Design review of a nanobody against a Corynebacterium transcriptional regulator

The nanobody covers a patch of helices and loops on a transcriptional regulator from Corynebacterium, where a tryptophan and several aliphatic side chains lie among charged groups and exposed backbone. Every structure and binding outcome here is computed, and none is measured.

Target sequence, possibly a single domain: MPFGLRKCYAIPGSLDELRGPFDGMILLPQSIHWAKKGGSTVDLSTPGGRSIAYGAALGEGTLEQVCAIVNRDHLLGDWVAIPKSIRMTALWESRFDELERTLTDQQCAYYASFPNEF

Starting nanobody: QVQLVESGGGLVQAGGSLRLSCAASGRFLRLLYAGWFRQAPGKEREFVAVVTMKEGATDYAHSVKGRFTISRDNAKNTVYLQMNSLKPEDTAVYYCAVKATDYDGDSVIYWGQGTQVTVSS

Folding the sequences together gives this model.
């Protein structure tokens, strides 16, 4: 990816599109797993497994991957704990009032102002 | 730019232990993940362990589960790998990596230079 282009994050039109499994084991696709080799099977029954899986999907995933991995109810409960970039956080918090606010209004306005064109 | 400094590698007999450290410094807004990877001669780099910096959630390669423990110290921006019950198959250069939020608000992965671990029979 050329340096200087802004990262684009896949964001659904509605939280109801997030239909990932509530629990169970999943294999994270190598395209979103930052290690690429060996893959990672994570346990979505645990907050730790969800934090790793949701961080990968929200940060690197296509819209299809995000919607297939992330569960709506768990996202709402886990939001603060998920490792996420500030710009991704700003984009999601500015679109979805259901999410707990982790950024100030100034941070959200600033970081959400950059284009996120898909 | 983020700099990563690994330490703690060396030569150890099978069954022994080593503790690797990796200190992150430089320009970043926050660390998101830290992890360890390894590369043996003639093989591709492989994932060993990862920890989420905020919550401390961990994941491990199957080959190291129960023997290796990753941990972090947020005050020092440092990640550790405690390696117990070492086997000759663990011989490799171990690389620290972090995923950090940069000043544009996006995430970037930074890699250390690596530290050699050699496990003799």
């Amino acid at each position: 990816m050329p340096f200087g282009l802004r990262k684009c994050y896949a964001i659904p039109g509605s939280l109801d599109e997030l239909r990932g499994p509530f629990d169970g084991m999943i294999l994270l696709p190598q395209s979103i797993h930052w290690a690429k080799k060996g893959g990672s099977t994570v346990d979505l029954s645990t907050p730790g497994g969800r934090s790793i899986a949701y961080g990968a999907a929200l940060g690197e995933g296509t819209l299809e991957q995000v919607c297939a991995i992330v569960n709506r109810d768990h996202l709402l409960g886990d939001w603060v704990a998920i490792p996420k970039s500030i710009r991704m956080t700003a984009l999601w918090e500015s679109r979805f009032d259901e999410l707990e606010r982790t950024l100030t209004d100034q941070q959200c306005a600033y970081y959400a102002s950059f284009p996120n064109e898909f | 730019q983020v700099q990563l400094v690994e330490s703690g590698g060396g030569l150890v007999q099978a069954g022994g232990s080593l503790r690797l450290s990796c200190a992150a410094s430089g320009r970043f807004l926050r660390l998101l993940y830290a992890g360890w990877f390894r590369q043996a001669p003639g093989k591709e780099r492989e994932f060993v362990a990862v920890v989420t910096m905020k919550e401390g959630a961990t994941d491990y390669a199957h080959s190291v589960k129960g023997r290796f423990t990753i941990s972090r110290d947020n005050a020092k921006n440092t990640v550790y790998l405690q390696m117990n019950s070492l086997k000759p198959e663990d011989t490799a250069v171990y690389y620290c990596a972090v995923k950090a939020t940069d000043y544009d608000g996006d995430s970037v992965i930074y890699w250390g230079q690596g530290t050699q671990v050699t496990v003799s029979s």

Numbering runs sequentially along each chain and follows no antibody scheme. Each variant alters the parent sequence, meaning the best binder so far.

Y33K/D106Q replaces a CDR1 tyrosine that rests on target W34 and P83, and a CDR3 aspartate that hydrogen-bonds to target Y9 and pairs with R87. As a result, predicted affinity falls sharply. No reliable pose emerges, so new contacts cannot be read. Losing the ring, the charge or both could be responsible.

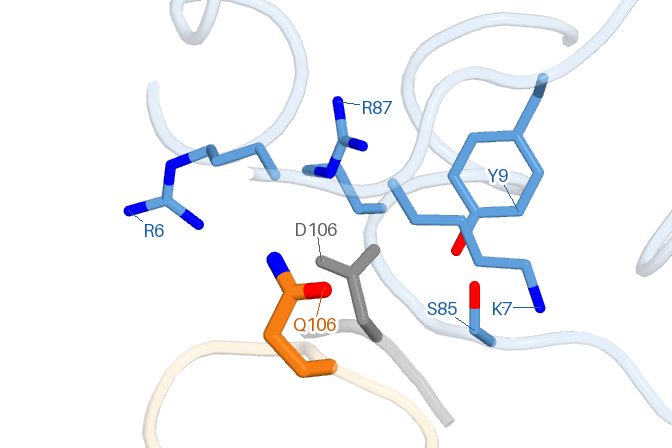
D106Q, laid onto the earlier pose near target Y9 and R87, with the old side chain gray, the new one orange and target residues blue. Only one of the repeated predictions is pictured each time, with dashes for its possible hydrogen bonds; the discussion ignores those that don't recur across predictions.

A34G/K99R changes a CDR1 alanine that grazes target W34 and a CDR3 lysine that forms a salt bridge with target E60 near K7. Benchmarked against the parent sequence, it ranks about equally for predicted binding and is not kept. Arginine preserves the bridge, probably because the charge is unchanged, and binder D106 gains one to target R6.

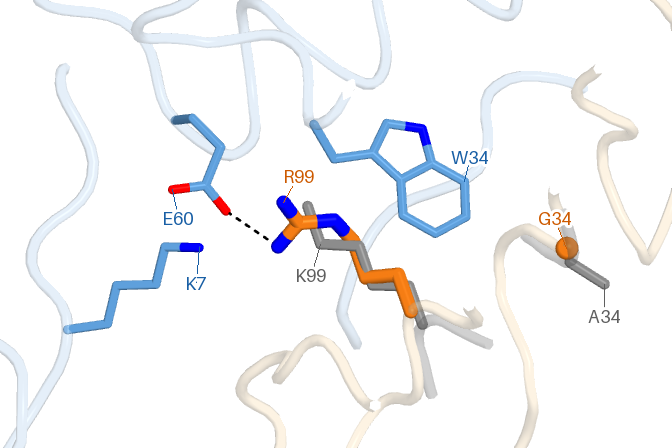
A34G/K99R with target K7, W34 and E60.

T101S trims a CDR3 threonine lying against target I86. It seems to enhance predicted affinity and joins the parent sequence. The serine contacts target S85 and hydrogen-bonds to the I86 backbone, while binder K99 now meets target W34. Dropping the methyl group may let the hydroxyl approach the backbone.

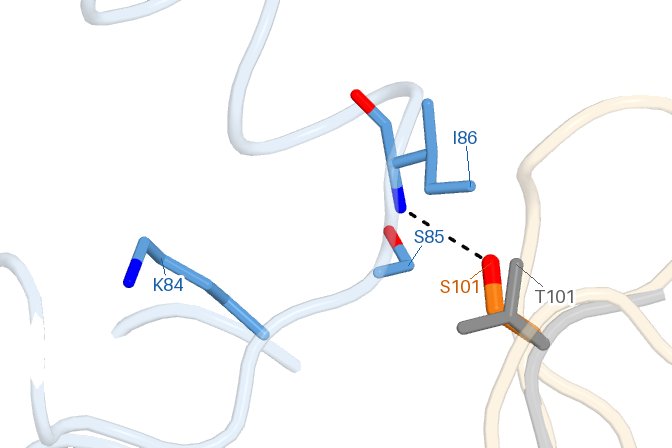
T101S with target K84, S85 and I86.

D106S/S107R removes the aspartate that engages target Y9 and R87 and enlarges its CDR3 neighbor, which skims target K7, Y9, E60 and S85. As a result, modelled affinity drops steeply. The pose is uncertain, but losing an acid and adding a base beside target K7 and R87 plausibly causes repulsion.

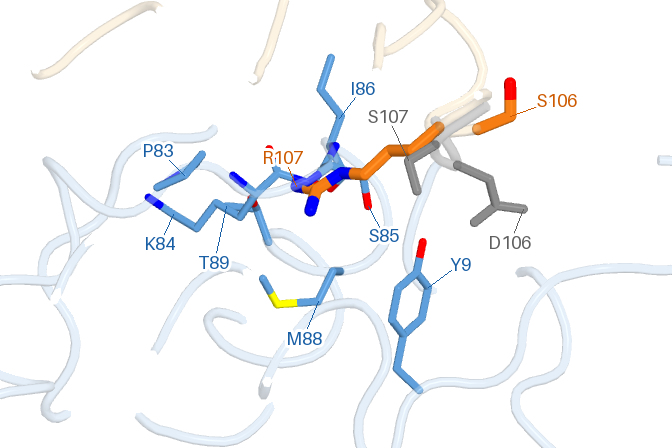
D106S/S107R, laid onto the earlier pose near target Y9, S85 and I86.

G105M adds a side chain to a CDR3 glycine whose backbone hydrogen-bonds to target S85, I86 and R87. Against the parent sequence, it ranks lower for predicted binding. Methionine lies against target R87, Y111 and F114, but only the R87 backbone bond survives. The added packing apparently fails to repay the lost bonds.

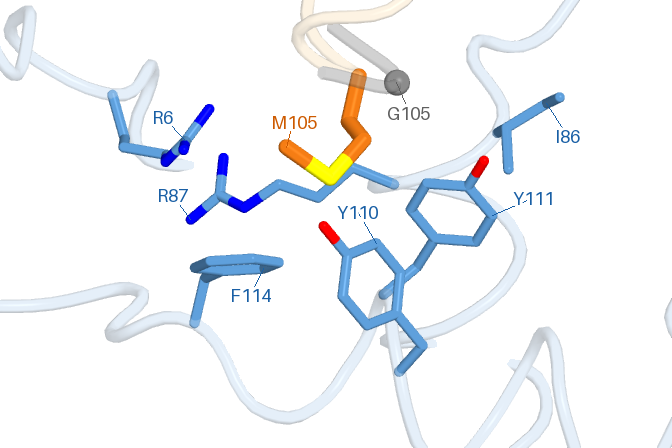
G105M with target I86, R87, Y111 and F114.

D59Y replaces a CDR2 aspartate hydrogen-bonded to target S40. It appears to diminish computed affinity. Tyrosine bonds to the target T41 backbone and touches V42 and I52, while binder R30 loses its bond to the target K84 backbone. Accommodating the ring may shift the binder.

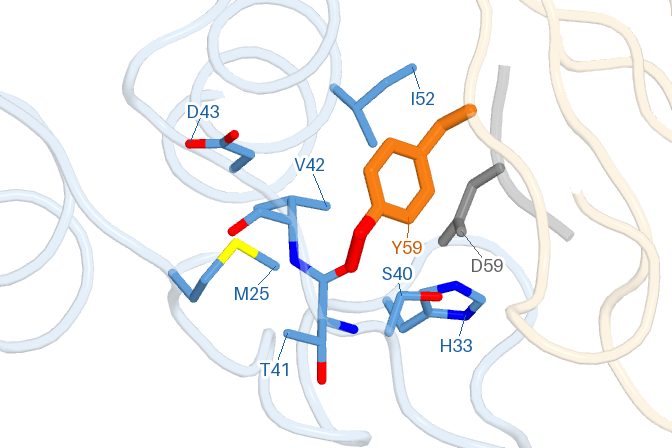
D59Y with target S40, T41, V42 and I52.

L32D/K54R changes a CDR1 leucine resting on target K84 and a CDR2 lysine bonded to the target V80 backbone. With these replacements, expected affinity decreases. Both new side chains make only glancing contact. Aspartate probably cannot cover the aliphatic stem of K84 as leucine does, though the two effects are not separated.

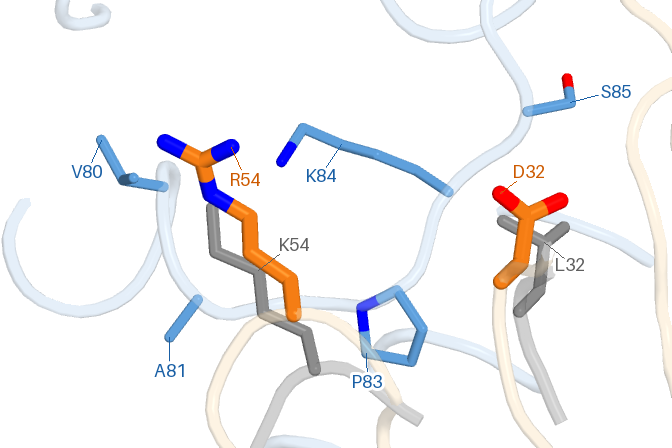
L32D/K54R with target V80, P83, K84 and S85.

G105F returns to the glycine that bonds with target S85, I86 and R87. It ranks about level with the parent sequence for predicted binding, and glycine stays. Phenylalanine gives up those bonds and meets target L5. Binder R30 and D106 gain contacts with target S85, although D106 loses its bridge to target R87 and binder E55 leaves target A81. This rearrangement may compensate in a way that methionine's packing does not.

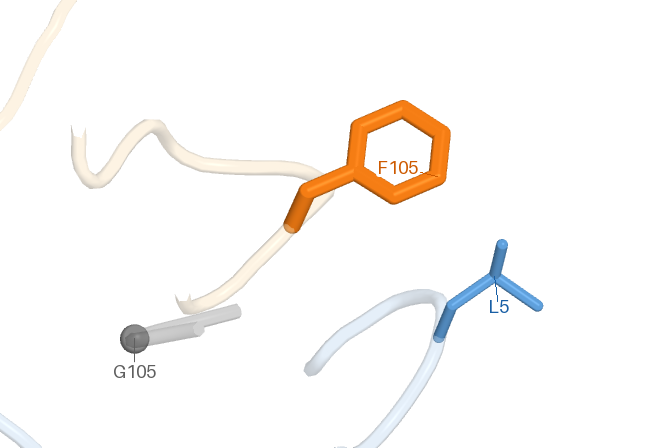
G105F near target L5, with the old binder laid onto the new pose.

D59G/D106Q removes the aspartate bonded to target S40 and the one engaging target Y9 and R87. The pair seems to weaken predicted binding. Glycine only brushes target I52, while glutamine settles on target R6 and K7, bonding to the K7 backbone. Binder G105 also loses its bond to target I86. Either missing carboxylate could explain the decline.

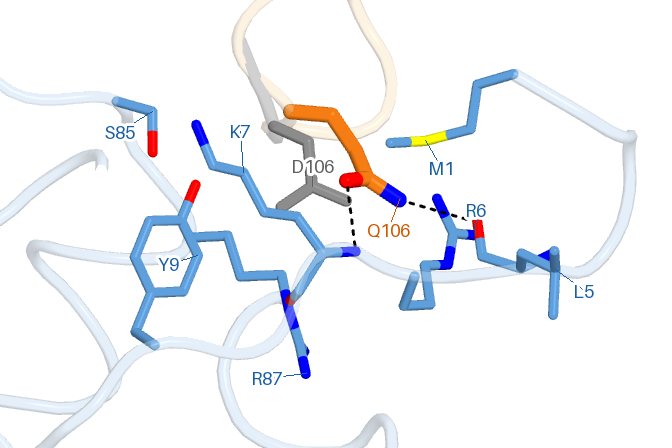
D106Q with target R6, K7, Y9 and R87.

L31F/T52I alters a CDR1 leucine with no lasting target contact and a CDR2 threonine touching target P83. As a result, predicted affinity increases, and both replacements carry forward. Binder I52 keeps P83 and adds target S51 and I52, though binder E55 leaves target A81. Fuller nonpolar packing is the likely benefit, but an indirect effect of F31, which still has no stable contact, remains possible.

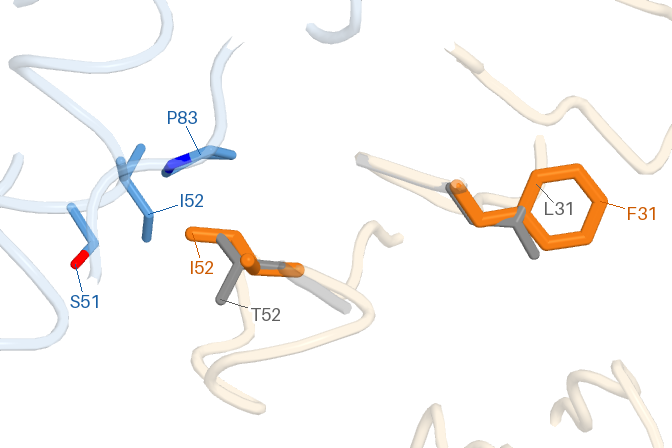
L31F/T52I with target S51, I52 and P83.

K54R/S107A replaces the CDR2 lysine, now scarcely reaching target V80, and a CDR3 serine loosely near target Y9, E60 and S85. Benchmarked against the parent sequence, it ranks higher for predicted binding and becomes the new parent. Arginine rests on V80 and hydrogen-bonds to its backbone, alanine stays peripheral, and the binder Y103 backbone bonds to target Y111. Arginine's reach may help, but it made no such bond alongside L32D, so any benefit probably depends on context and may be shared with S107A.

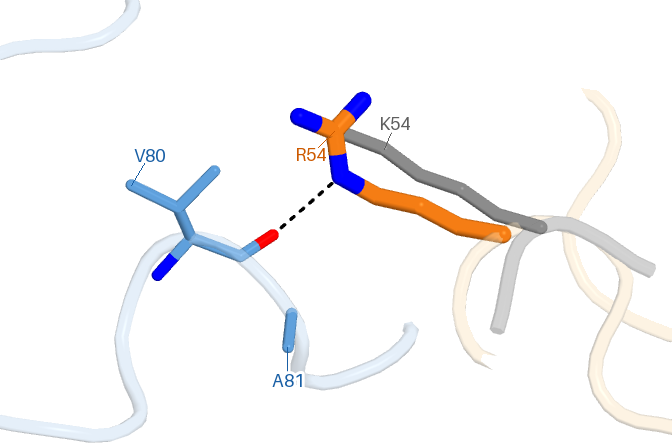
K54R with target V80 and A81.

R30G/Y33S shrinks two CDR1 residues. The arginine bonds to target T89 and the K84 backbone and lies against I86, while the tyrosine covers target W34 and P83. The change seems to diminish predicted affinity greatly. Glycine holds no stable contact, serine hardly reaches W34, and CDR2 loses contacts with target H33 and S51, suggesting that the loosening spreads beyond CDR1.

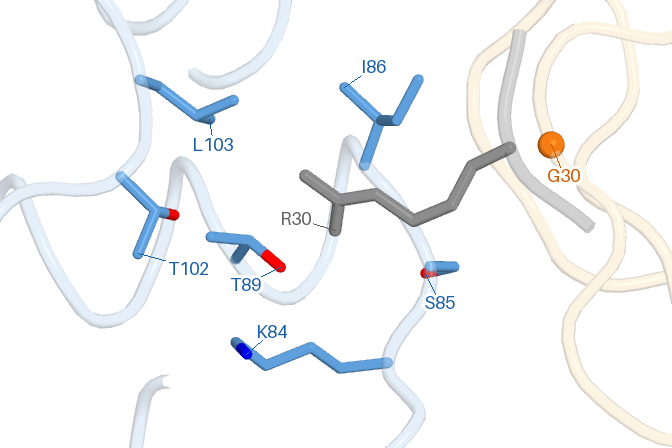
R30G with target K84, I86 and T89.

Y33S alone takes the ring off target W34 and P83. As a result, computed affinity decreases. Serine hydrogen-bonds to W34, apparently a poor substitute for aromatic packing, and contacts with target H33, S51 and Y111 are lost elsewhere. The larger loss with R30G included suggests that binder R30 contributes too.

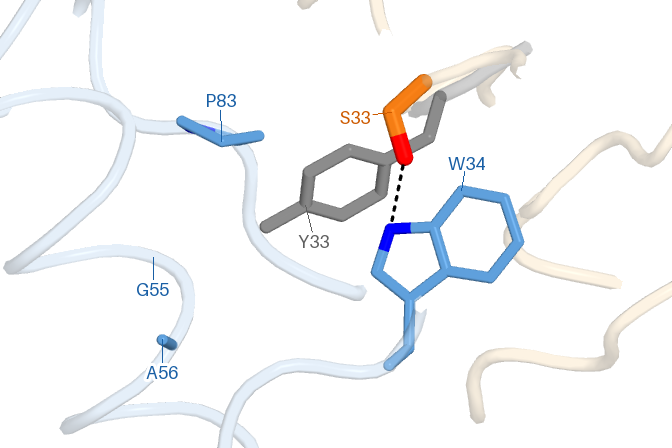
Y33S with target W34 and P83.

E55T/Y103G changes a CDR2 glutamate against target S51 and a CDR3 tyrosine whose backbone bonds to target Y111. Compared with the parent sequence, it ranks lower for modelled binding. Threonine and binder R54 now touch target A81, while glycine loses the Y111 bond. A more flexible CDR3 or the lost S51 contact could be the cause.

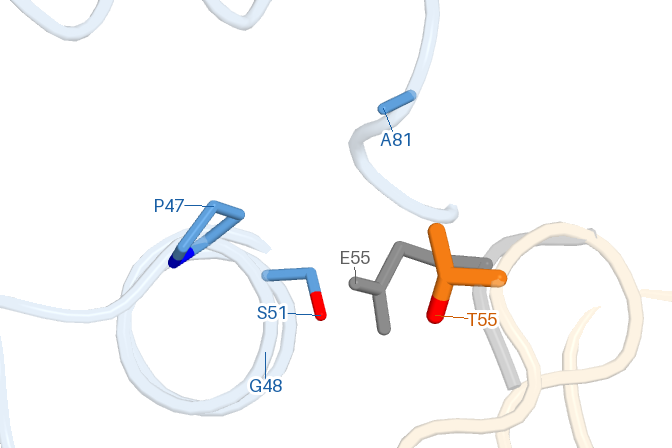
E55T with target S51 and A81.

R30T/S101L replaces the arginine spanning target K84, I86 and T89 and the serine bonded to the I86 backbone. It appears to reduce predicted affinity severely. Threonine finds no lasting partner, leucine touches target S85 and I86 without the hydrogen bond, and binder L29, E55 and A57 lose packing. This stretch of target backbone likely needs polar partners.

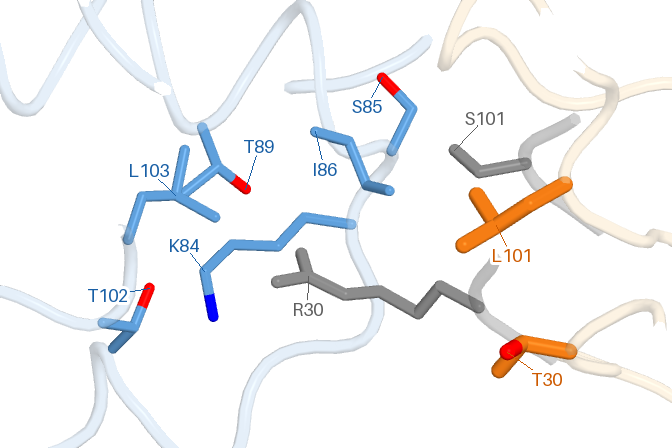
R30T/S101L with target K84, S85, I86 and T89.

R30S/D106A shortens the same arginine, along with the aspartate that now bridges target R6 and R87 and bonds to Y9. As a result, expected affinity falls. Serine disengages, alanine only skims target G4 and S85, and CDR3 backbone bonds to target R6 and I86 disappear. Both replacements may contribute, and the contacts do not explain why this loss is milder than in the other R30 variants.

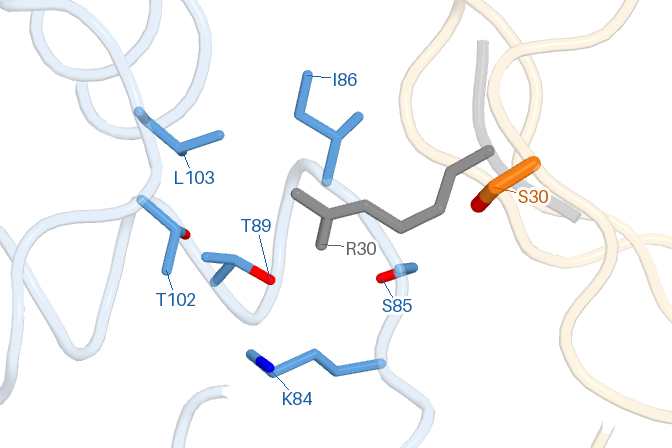
R30S with target K84, I86 and T89.

The best design overall is L31F/T52I/K54R/T101S/S107A, which ranks far above the start for predicted binding and has a confidently modelled interface.

Final nanobody: QVQLVESGGGLVQAGGSLRLSCAASGRFLRFLYAGWFRQAPGKEREFVAVVIMREGATDYAHSVKGRFTISRDNAKNTVYLQMNSLKPEDTAVYYCAVKASDYDGDAVIYWGQGTQVTVSS

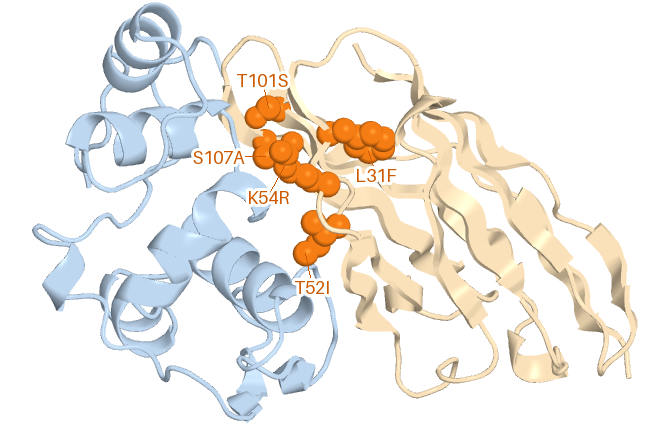
The final complex, with the target pale blue, the binder pale orange and side chains that differ from the start as orange spheres.

The predictions favor a binder that surrounds target W34 with nonpolar surface, using an aromatic at position 33 alongside F37, F47, V50 and I109, although only position 33 of these is varied. In CDR2 they favor isoleucine at 52 against target S51, I52 and P83, and arginine at 54 reaching the target V80 backbone, each adopted together with another replacement. Aspartate suits position 59, where it bonds to target H33 and S40 and pairs with K36.

Along the target stretch from K84 to T89, the predictions favor hydrogen-bonding partners: a long arginine at binder position 30, a small serine at 101 and the backbone of glycine at 105, where phenylalanine is tolerated and methionine is costly. The preferred charges are complementary, with lysine or arginine at 99 facing target E60 and aspartate at 106 facing target R6 and R87. Every variant lacking D106 fares worse, though each carries a second replacement. The changes to avoid are stripping the ring from 33, putting tyrosine at 59 and, on the evidence of paired replacements, shortening R30, making 32 acidic or shifting 106 and 107 toward positive charge.